User: Here are the two sequences.

The target, subunit F of an archaeal A-type ATP synthase: MAGMEIVAIGDRDTVIGFKLAGVSSAFEVDDPESAKRILKDVFQMQNVGVVIITEKLADQIRAFIERLTESADLPILIEVPDKTGPKGGPDPIQALIKKAVGIEIKI

The starting binder, a nanobody: QVQLQESGGGLVQAGGSLRLSCAASGNTFGILAMGWYRQAPGKEREFVAGIIKSGKTKYADSVKGRFTISRDNAKNTVYLQMNSLKPEDTAVYYCAVEQLSDDDDDDFTLYWGQGTQVTVSS

A model of the two together, with the target as the first chain:
């Protein structure tokens, strides 16, 4: 296993949905400063491939995200609609991540 | 804090080459972009080249095709290979490093080295 982890940041329903789908690093956050702190920590980690954040939270820190992703292109930051709760199993979440990063692995 | 140590400057004849190095030490977690600026006497400091962790690069138009930036993420070191040097490349070259900040008022901190002199004679 390559050891690439996924981190999710969002409202309670979104976090519950990702945890049920097997994403163990999911953080319930409702304020912009906490979101920035988690993103700073995540972008310093070497084992995170994808970070998922809700659109409402991302909009509150848009300038920070734009500068952060201009200076670092890993992990891949994906924005999802708020209340992306527990809908379907882990396969839909993995498909979302692959689609968002634009990577199709052919082995 | 991040400390920057530049090396590799010196005197070289036009058409020659130099390789600059800049090693970052201290609290190096959260280093994002690394790069080089230069300042000639009587001129403003200008961007030369930059590189992010993935290896994506940017160059000033005046150095494209002659200078190559690279980095070693394990050593937190950035390099500038300068080929086909011209007298107008004469300047003090400054290493610059962008790091994520823990301060709530500032999200990013920019660190500068002390500079290394590059002199290109005709």
């Amino acid at each position: 296993m390559a050891g690439m982890e996924i981190v999710a940041i969002g409202d309670r329903d979104t976090v519950i949905g990702f945890k049920l789908a097997g994403v163990s690093s999911a953080f319930e956050v409702d304020d912009p400063e906490s979101a920035k702190r988690i993103l700073k920590d995540v972008f310093q980690m070497q084992n995170v491939g994808v970070v998922i954040i809700t659109e409402k939270l991302a909009d509150q820190i848009r300038a920070f995200i734009e500068r952060l992703t201009e200076s670092a292109d890993l992990p891949i930051l994906i924005e999802v609609p708020d209340k992306t709760g527990p809908k379907g199993g882990p396969d839909p979440i993995q498909a979302l991540i692959k689609k968002a990063v634009g990577i199709e692995i052919k082995i | 804090q991040v400390q920057l140590q530049e090396s590799g400057g010196g005197l070289v004849q036009a058409g020659g080459s130099l390789r600059l190095s800049c090693a970052a030490s201290g609290n190096t977690f959260g280093i994002l972009a690394m790069g080089w600026y230069r300042q000639a006497p009587g001129k403003e400091r200008e961007f030369v080249a930059g590189i992010i962790k993935s290896g994506k690069t940017k160059y000033a138009d005046s150095v494209k095709g002659r200078f190559t930036i690279s980095r070693d993420n394990a050593k937190n070191t950035v390099y500038l290979q300068m080929n086909s040097l011209k007298p107008e490349d004469t300047a003090v070259y400054y290493c610059a490093v962008e790091q994520l900040s823990d301060d709530d008022d500032d999200d990013f901190t920019l660190y500068w080295g002390q500079g290394t002199q590059v002199t290109v004679s005709s």

Where does the nanobody sit?

Reply: The site spans two helical stretches of the target, one with Glu33, Lys36, Arg37, Lys40, Asp41 and Gln44, the other with Phe64, Arg67, Leu68, Glu70 and Ser71, followed by loop residues Ala72 and Asp73. Numbering is sequential along each chain, not by an antibody scheme. All structures and binding effects here come from computation, not measurement.

User: Does the first candidate, D102H in the binder's CDR3, disrupt association with the target?

Reply: No, association is predicted to improve. Asp102 has no steady contact, whereas histidine rests against the target's Lys40 and hydrogen bonds to its Gln44. Removing a negative charge near the target's Asp41 may also help. This becomes the best design so far.

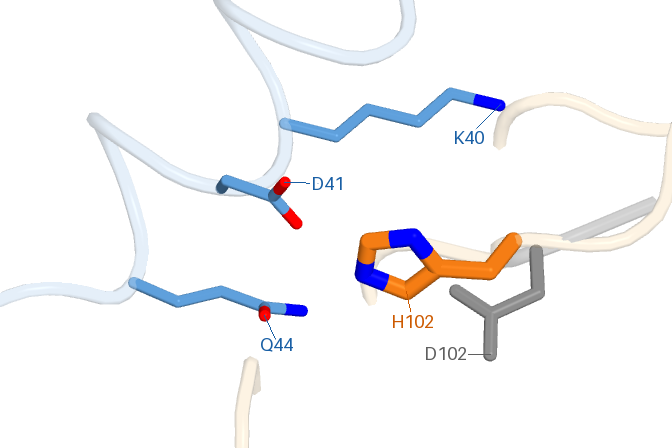
D102H beside the target's Lys40, Asp41 and Gln44, with the old side chain gray, the new one orange and target residues blue. Only one of the repeated predictions is pictured each time, with dashes for its possible hydrogen bonds; the discussion ignores those that don't recur across predictions.

User: Does adding L32F, in CDR1, enhance affinity over that design?

Reply: No, predicted affinity is greatly diminished. Leu32 sits against the target's Ser71, but with phenylalanine no reliable binding arrangement emerges. The ring may be too bulky, though there are no trustworthy contacts to confirm that. Leucine stays.

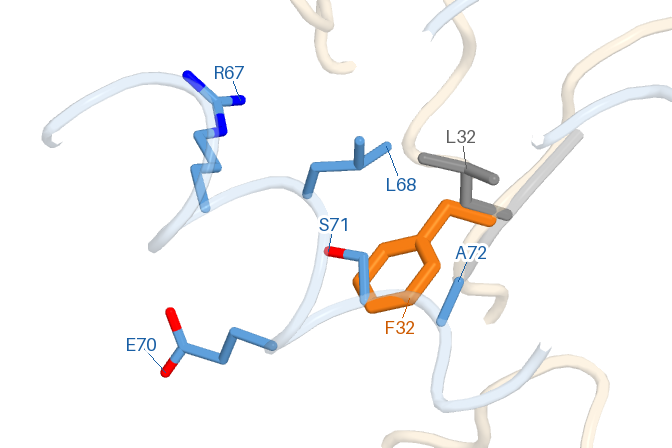
L32F laid onto the earlier design's pose, with the target's Arg67, Leu68, Glu70, Ser71 and Ala72.

User: Were the binder to carry L100F in CDR3, how would it fare?

Reply: Likely far worse than the best design so far. Both side chains touch the target's Lys40, Gln44 and Leu68, but with phenylalanine the binder's Ser101 loses its backbone hydrogen bond to Lys40, and its Asp107 loses both packing and a salt bridge there. The larger ring seems to disturb the network around that lysine, so Leu100 remains.

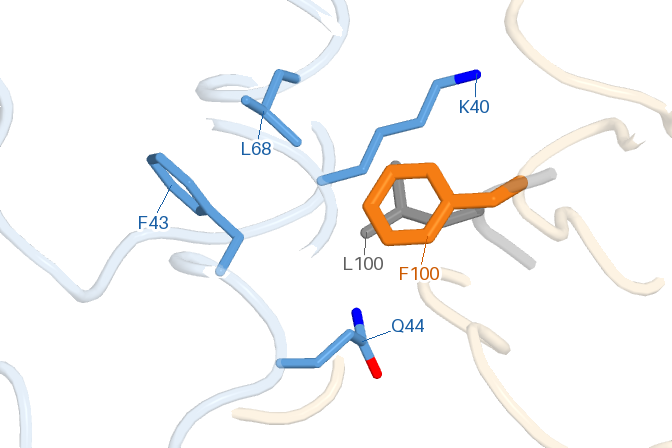
L100F among the target's Lys40, Phe43, Gln44 and Leu68.

User: Does I52G, in CDR2, disrupt association?

Reply: Yes, severely, according to the prediction. Ile52 lies against the target's Ser71 and Asp73, while glycine only grazes Asp73. The binder's Lys53 gains a hydrogen bond to the target's Phe43 backbone, and its Ser54 picks up contacts with Asp73 and Leu74, but these apparently cannot replace the branched side chain. Isoleucine is kept.

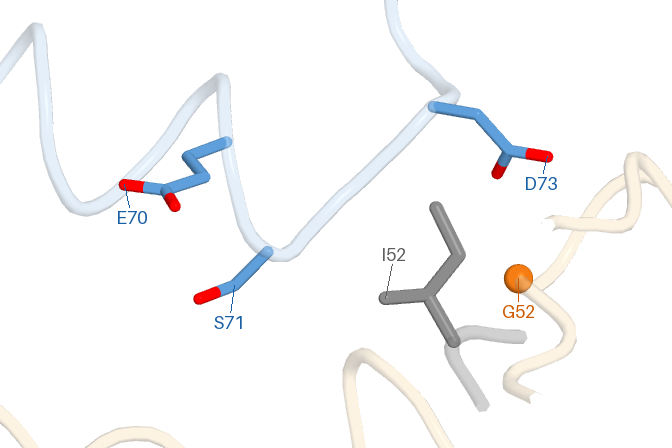
I52G near the target's Glu70, Ser71 and Asp73.

User: Does the H102F variant show enhanced affinity?

Reply: Yes, modelled affinity is enhanced. Phenylalanine keeps the contact with the target's Lys40 and trades histidine's hydrogen bond to Gln44 for a backbone one to Arg37. The binder's Lys53 now bonds to Gln44 instead. A nonpolar ring plausibly suits the long hydrocarbon stems of lysine and arginine. This is the new best design so far.

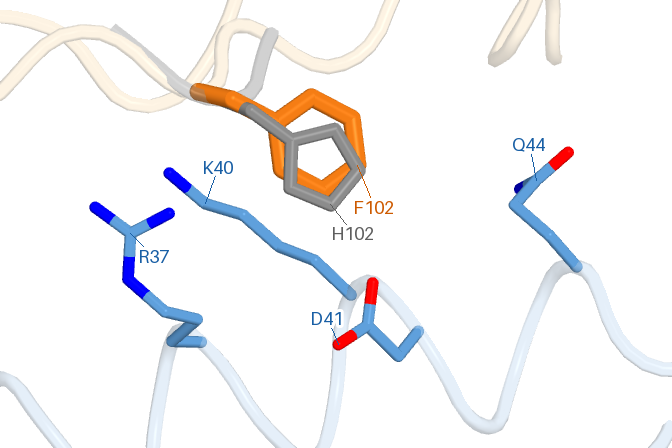
H102F with the target's Arg37, Lys40, Asp41 and Gln44.

User: How would that design fare with D104P in CDR3?

Reply: Likely worse. Here Asp104 only brushes the target's Glu33, and proline makes no steady contact, although the binder's Asp106 gains a backbone hydrogen bond to Lys40. The contacts do not explain the decline; proline may restrict the loop unfavorably. Asp104 stays.

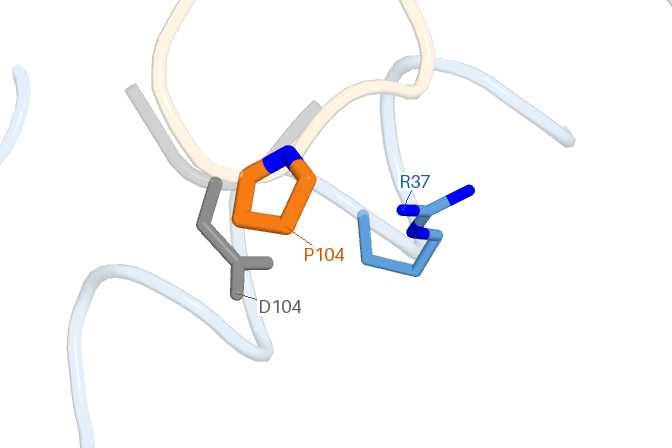
D104P beside the target's Arg37.

User: Does F29S, in CDR1, disrupt association?

Reply: No, predicted association is essentially unaffected. Phe29 leans on the target's Gln44, which serine scarcely reaches. The binder's Lys53 and Leu100 also lose their contacts with Gln44, while its Phe102 gains one. Packing from position 29 looks dispensable, but with no gain the mutation is not carried forward.

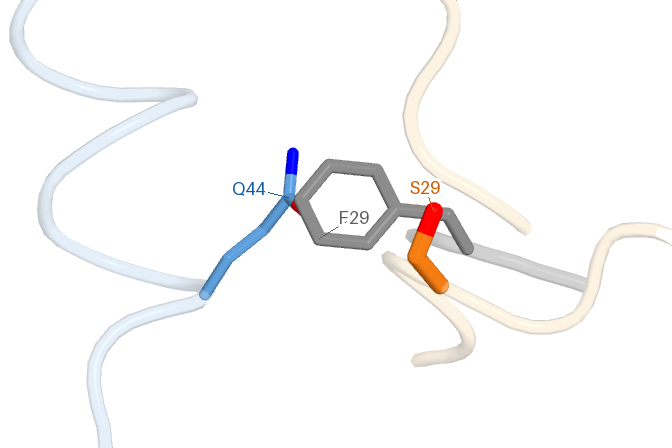
F29S next to the target's Gln44.

User: Does the L110D variant, changed in CDR3, show enhanced affinity?

Reply: Yes, the prediction is for enhanced affinity. Leu110 has no steady partner, whereas aspartate forms a salt bridge with the target's Arg67, which also pairs with the binder's Glu98. That added charge pair probably outweighs the loss of the hydrogen bond from the binder's Lys53 to Gln44. The best design so far now has Phe102 and Asp110.

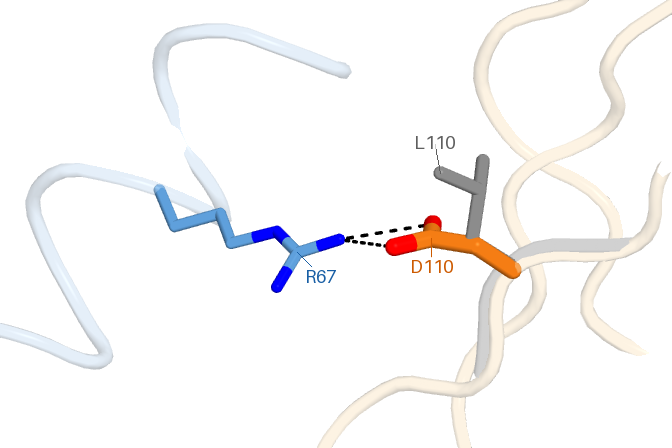
L110D with the target's Arg67.

User: Were that design to carry F102L, how would it do?

Reply: Likely worse. Phe102 lies across the target's Arg37 and Lys40, while leucine makes only glancing contact with Lys40 and Asp41. Gains elsewhere do not compensate: backbone hydrogen bonds from the binder's Gly30 to Gln44 and its Asp103 to Lys40, and packing of its Leu100 on Leu68. Since histidine and phenylalanine both pack here, a flat ring seems to matter beyond simple hydrophobicity. Phe102 is retained.

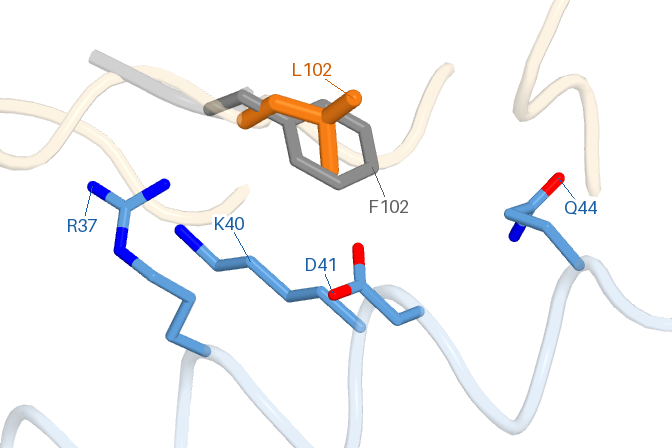
F102L with the target's Arg37, Lys40, Asp41 and Gln44.

User: Does S101Y, in CDR3, disrupt association?

Reply: Yes, association is predicted to weaken. Either residue bonds to the target's Lys40 through the backbone, so the ring adds no contact. The binder's Lys53 regains its bond to Gln44, but its Lys58 loses a salt bridge with the target's Glu70. That loss may contribute, though its link to the mutation is unclear. Serine stays.

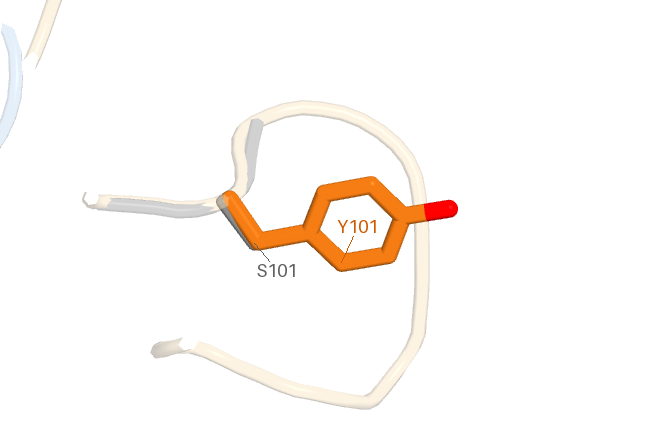
S101Y, with no target residue close enough to be drawn.

User: Does the D110Q variant show enhanced affinity?

Reply: No, computed affinity is diminished. Aspartate's salt bridge to the target's Arg67 disappears, and neutral glutamine finds no steady contact, just like the original leucine. This suggests the position needs negative charge, not merely polarity. Asp110 is kept.

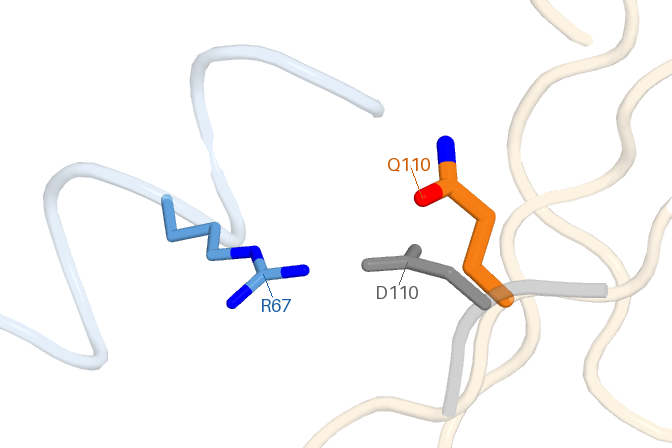
D110Q with the target's Arg67.

User: How would the binder fare with D103E in CDR3?

Reply: Likely on par with the best design so far. Aspartate and glutamate both just skim the target's Lys40, so the extra reach brings no new interaction. The mutation is not adopted.

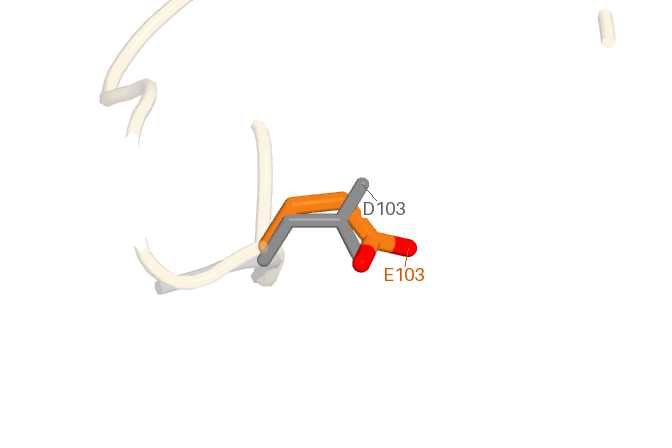
D103E, with no target residue near enough to show.

User: Does D103G disrupt association?

Reply: No, association is expected to stay about the same. Glycine gives up even the faint contact with the target's Lys40. Since lengthening or removing the side chain changes little, it probably contributes little. Asp103 remains.

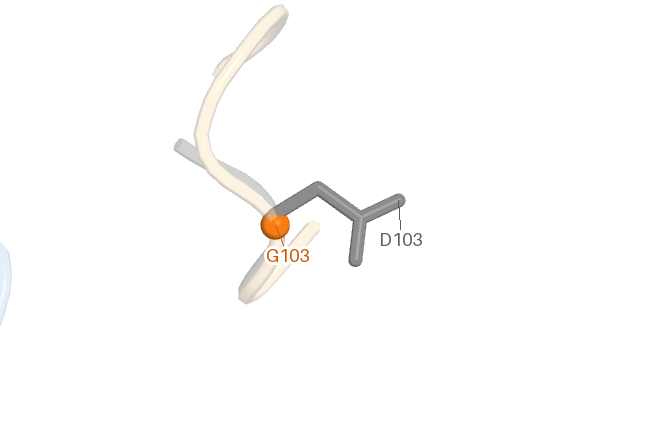
D103G, with no target residue within drawing range.

User: Does the G30L variant, changed in CDR1, show enhanced affinity?

Reply: No, predicted affinity is diminished. Gly30 hardly touches the target's Gln44, while leucine packs against it, so contacts alone do not account for the result. Perhaps the loop needs glycine's backbone freedom, or leucine suits this polar partner poorly. Glycine stays.

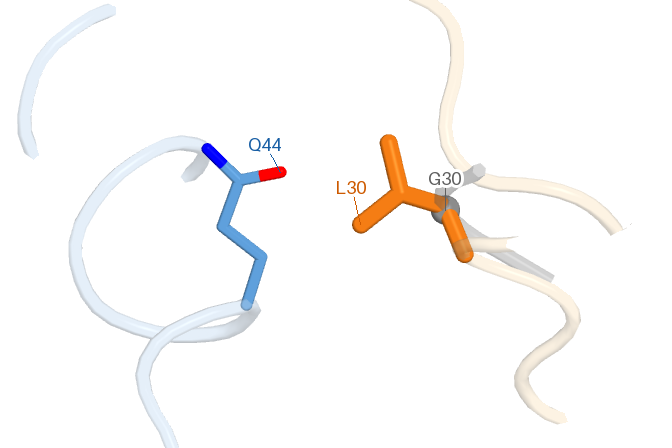
G30L beside the target's Gln44.

User: Were the binder to carry F108I in CDR3, how would it fare?

Reply: Likely far worse. Phe108 nestles against the target's Phe64, Arg67 and Leu68. Isoleucine keeps the first two and adds a backbone hydrogen bond to Arg67, but loses Leu68, and the binder's Asp107 stops packing against Lys40. The smaller, branched side chain seems unable to cover this largely nonpolar patch. Phenylalanine is retained.

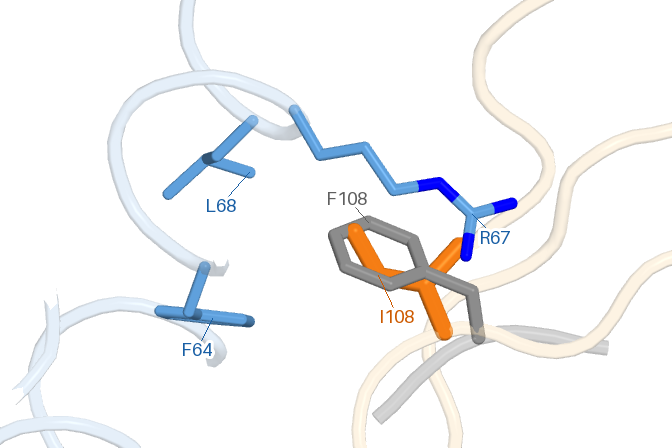
F108I against the target's Phe64, Arg67 and Leu68.

User: Does E98Y, in CDR3, disrupt association?

Reply: Yes, the predicted disruption is large. Glu98 forms a salt bridge with the target's Arg67 and a hydrogen bond with its Ser71. Tyrosine offers only a hydrogen bond to Arg67 and packing against Ser71. Salt bridges from the binder's Asp110 to Arg67 and its Lys58 to Glu70 also vanish, suggesting that glutamate supports a wider charge network. Glu98 stays.

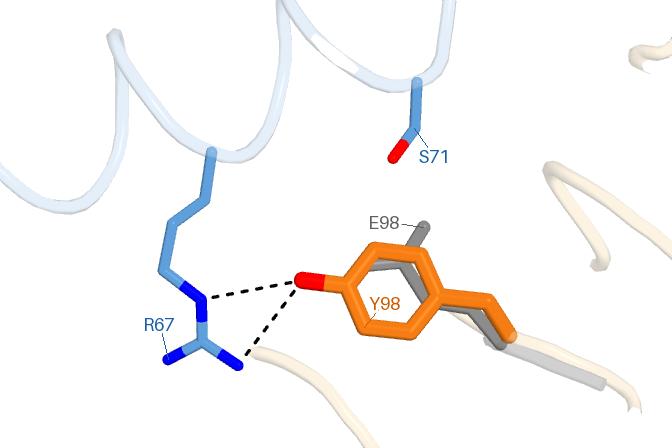
E98Y with the target's Arg67 and Ser71.

User: Which design is best overall?

Reply: The one carrying D102F+L110D relative to the start. It is predicted to bind far better than the starting nanobody, with a confidently modelled interface.

Its sequence: QVQLQESGGGLVQAGGSLRLSCAASGNTFGILAMGWYRQAPGKEREFVAGIIKSGKTKYADSVKGRFTISRDNAKNTVYLQMNSLKPEDTAVYYCAVEQLSFDDDDDFTDYWGQGTQVTVSS

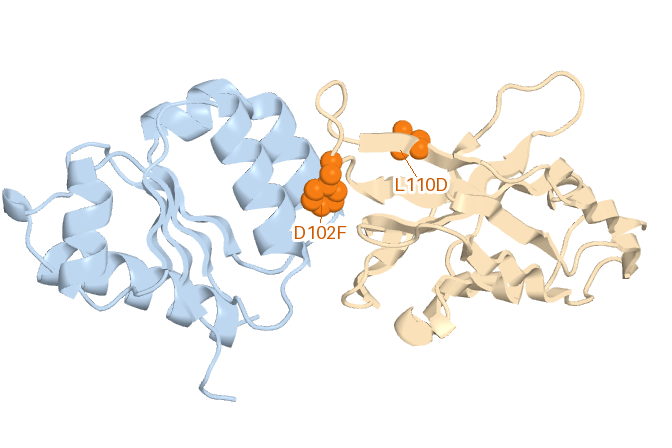
The whole final complex, target pale blue and binder pale orange, with the side chains that differ from the start as orange spheres.

User: What does this target want from a binder?

Reply: The predictions favor a CDR3 that combines well-placed acids with aromatic packing. The binder's Glu98 and Asp110 pair with the target's Arg67. Its Asp107, never mutated here, bridges to Lys36 and Lys40. Rings are favored at binder position 108, against the target's Phe64, Arg67 and Leu68, and at 102, against Arg37 and Lys40, where phenylalanine does best of the residues tried.

Medium-sized aliphatic side chains are favored at the binder's Leu100, beside the target's Lys40, and at Leu32 and Ile52, around its Ser71. The binder's Ser54 and Lys58 add polar links to the target's Asp73 and Glu70, while binder positions 29 and 103 appear tolerant.

The predictions argue most strongly against phenylalanine at binder positions 32 or 100, glycine at 52, isoleucine at 108 and tyrosine at 98. They also disfavor leucine at 30 or 102, tyrosine at 101, proline at 104 and a neutral residue at 110.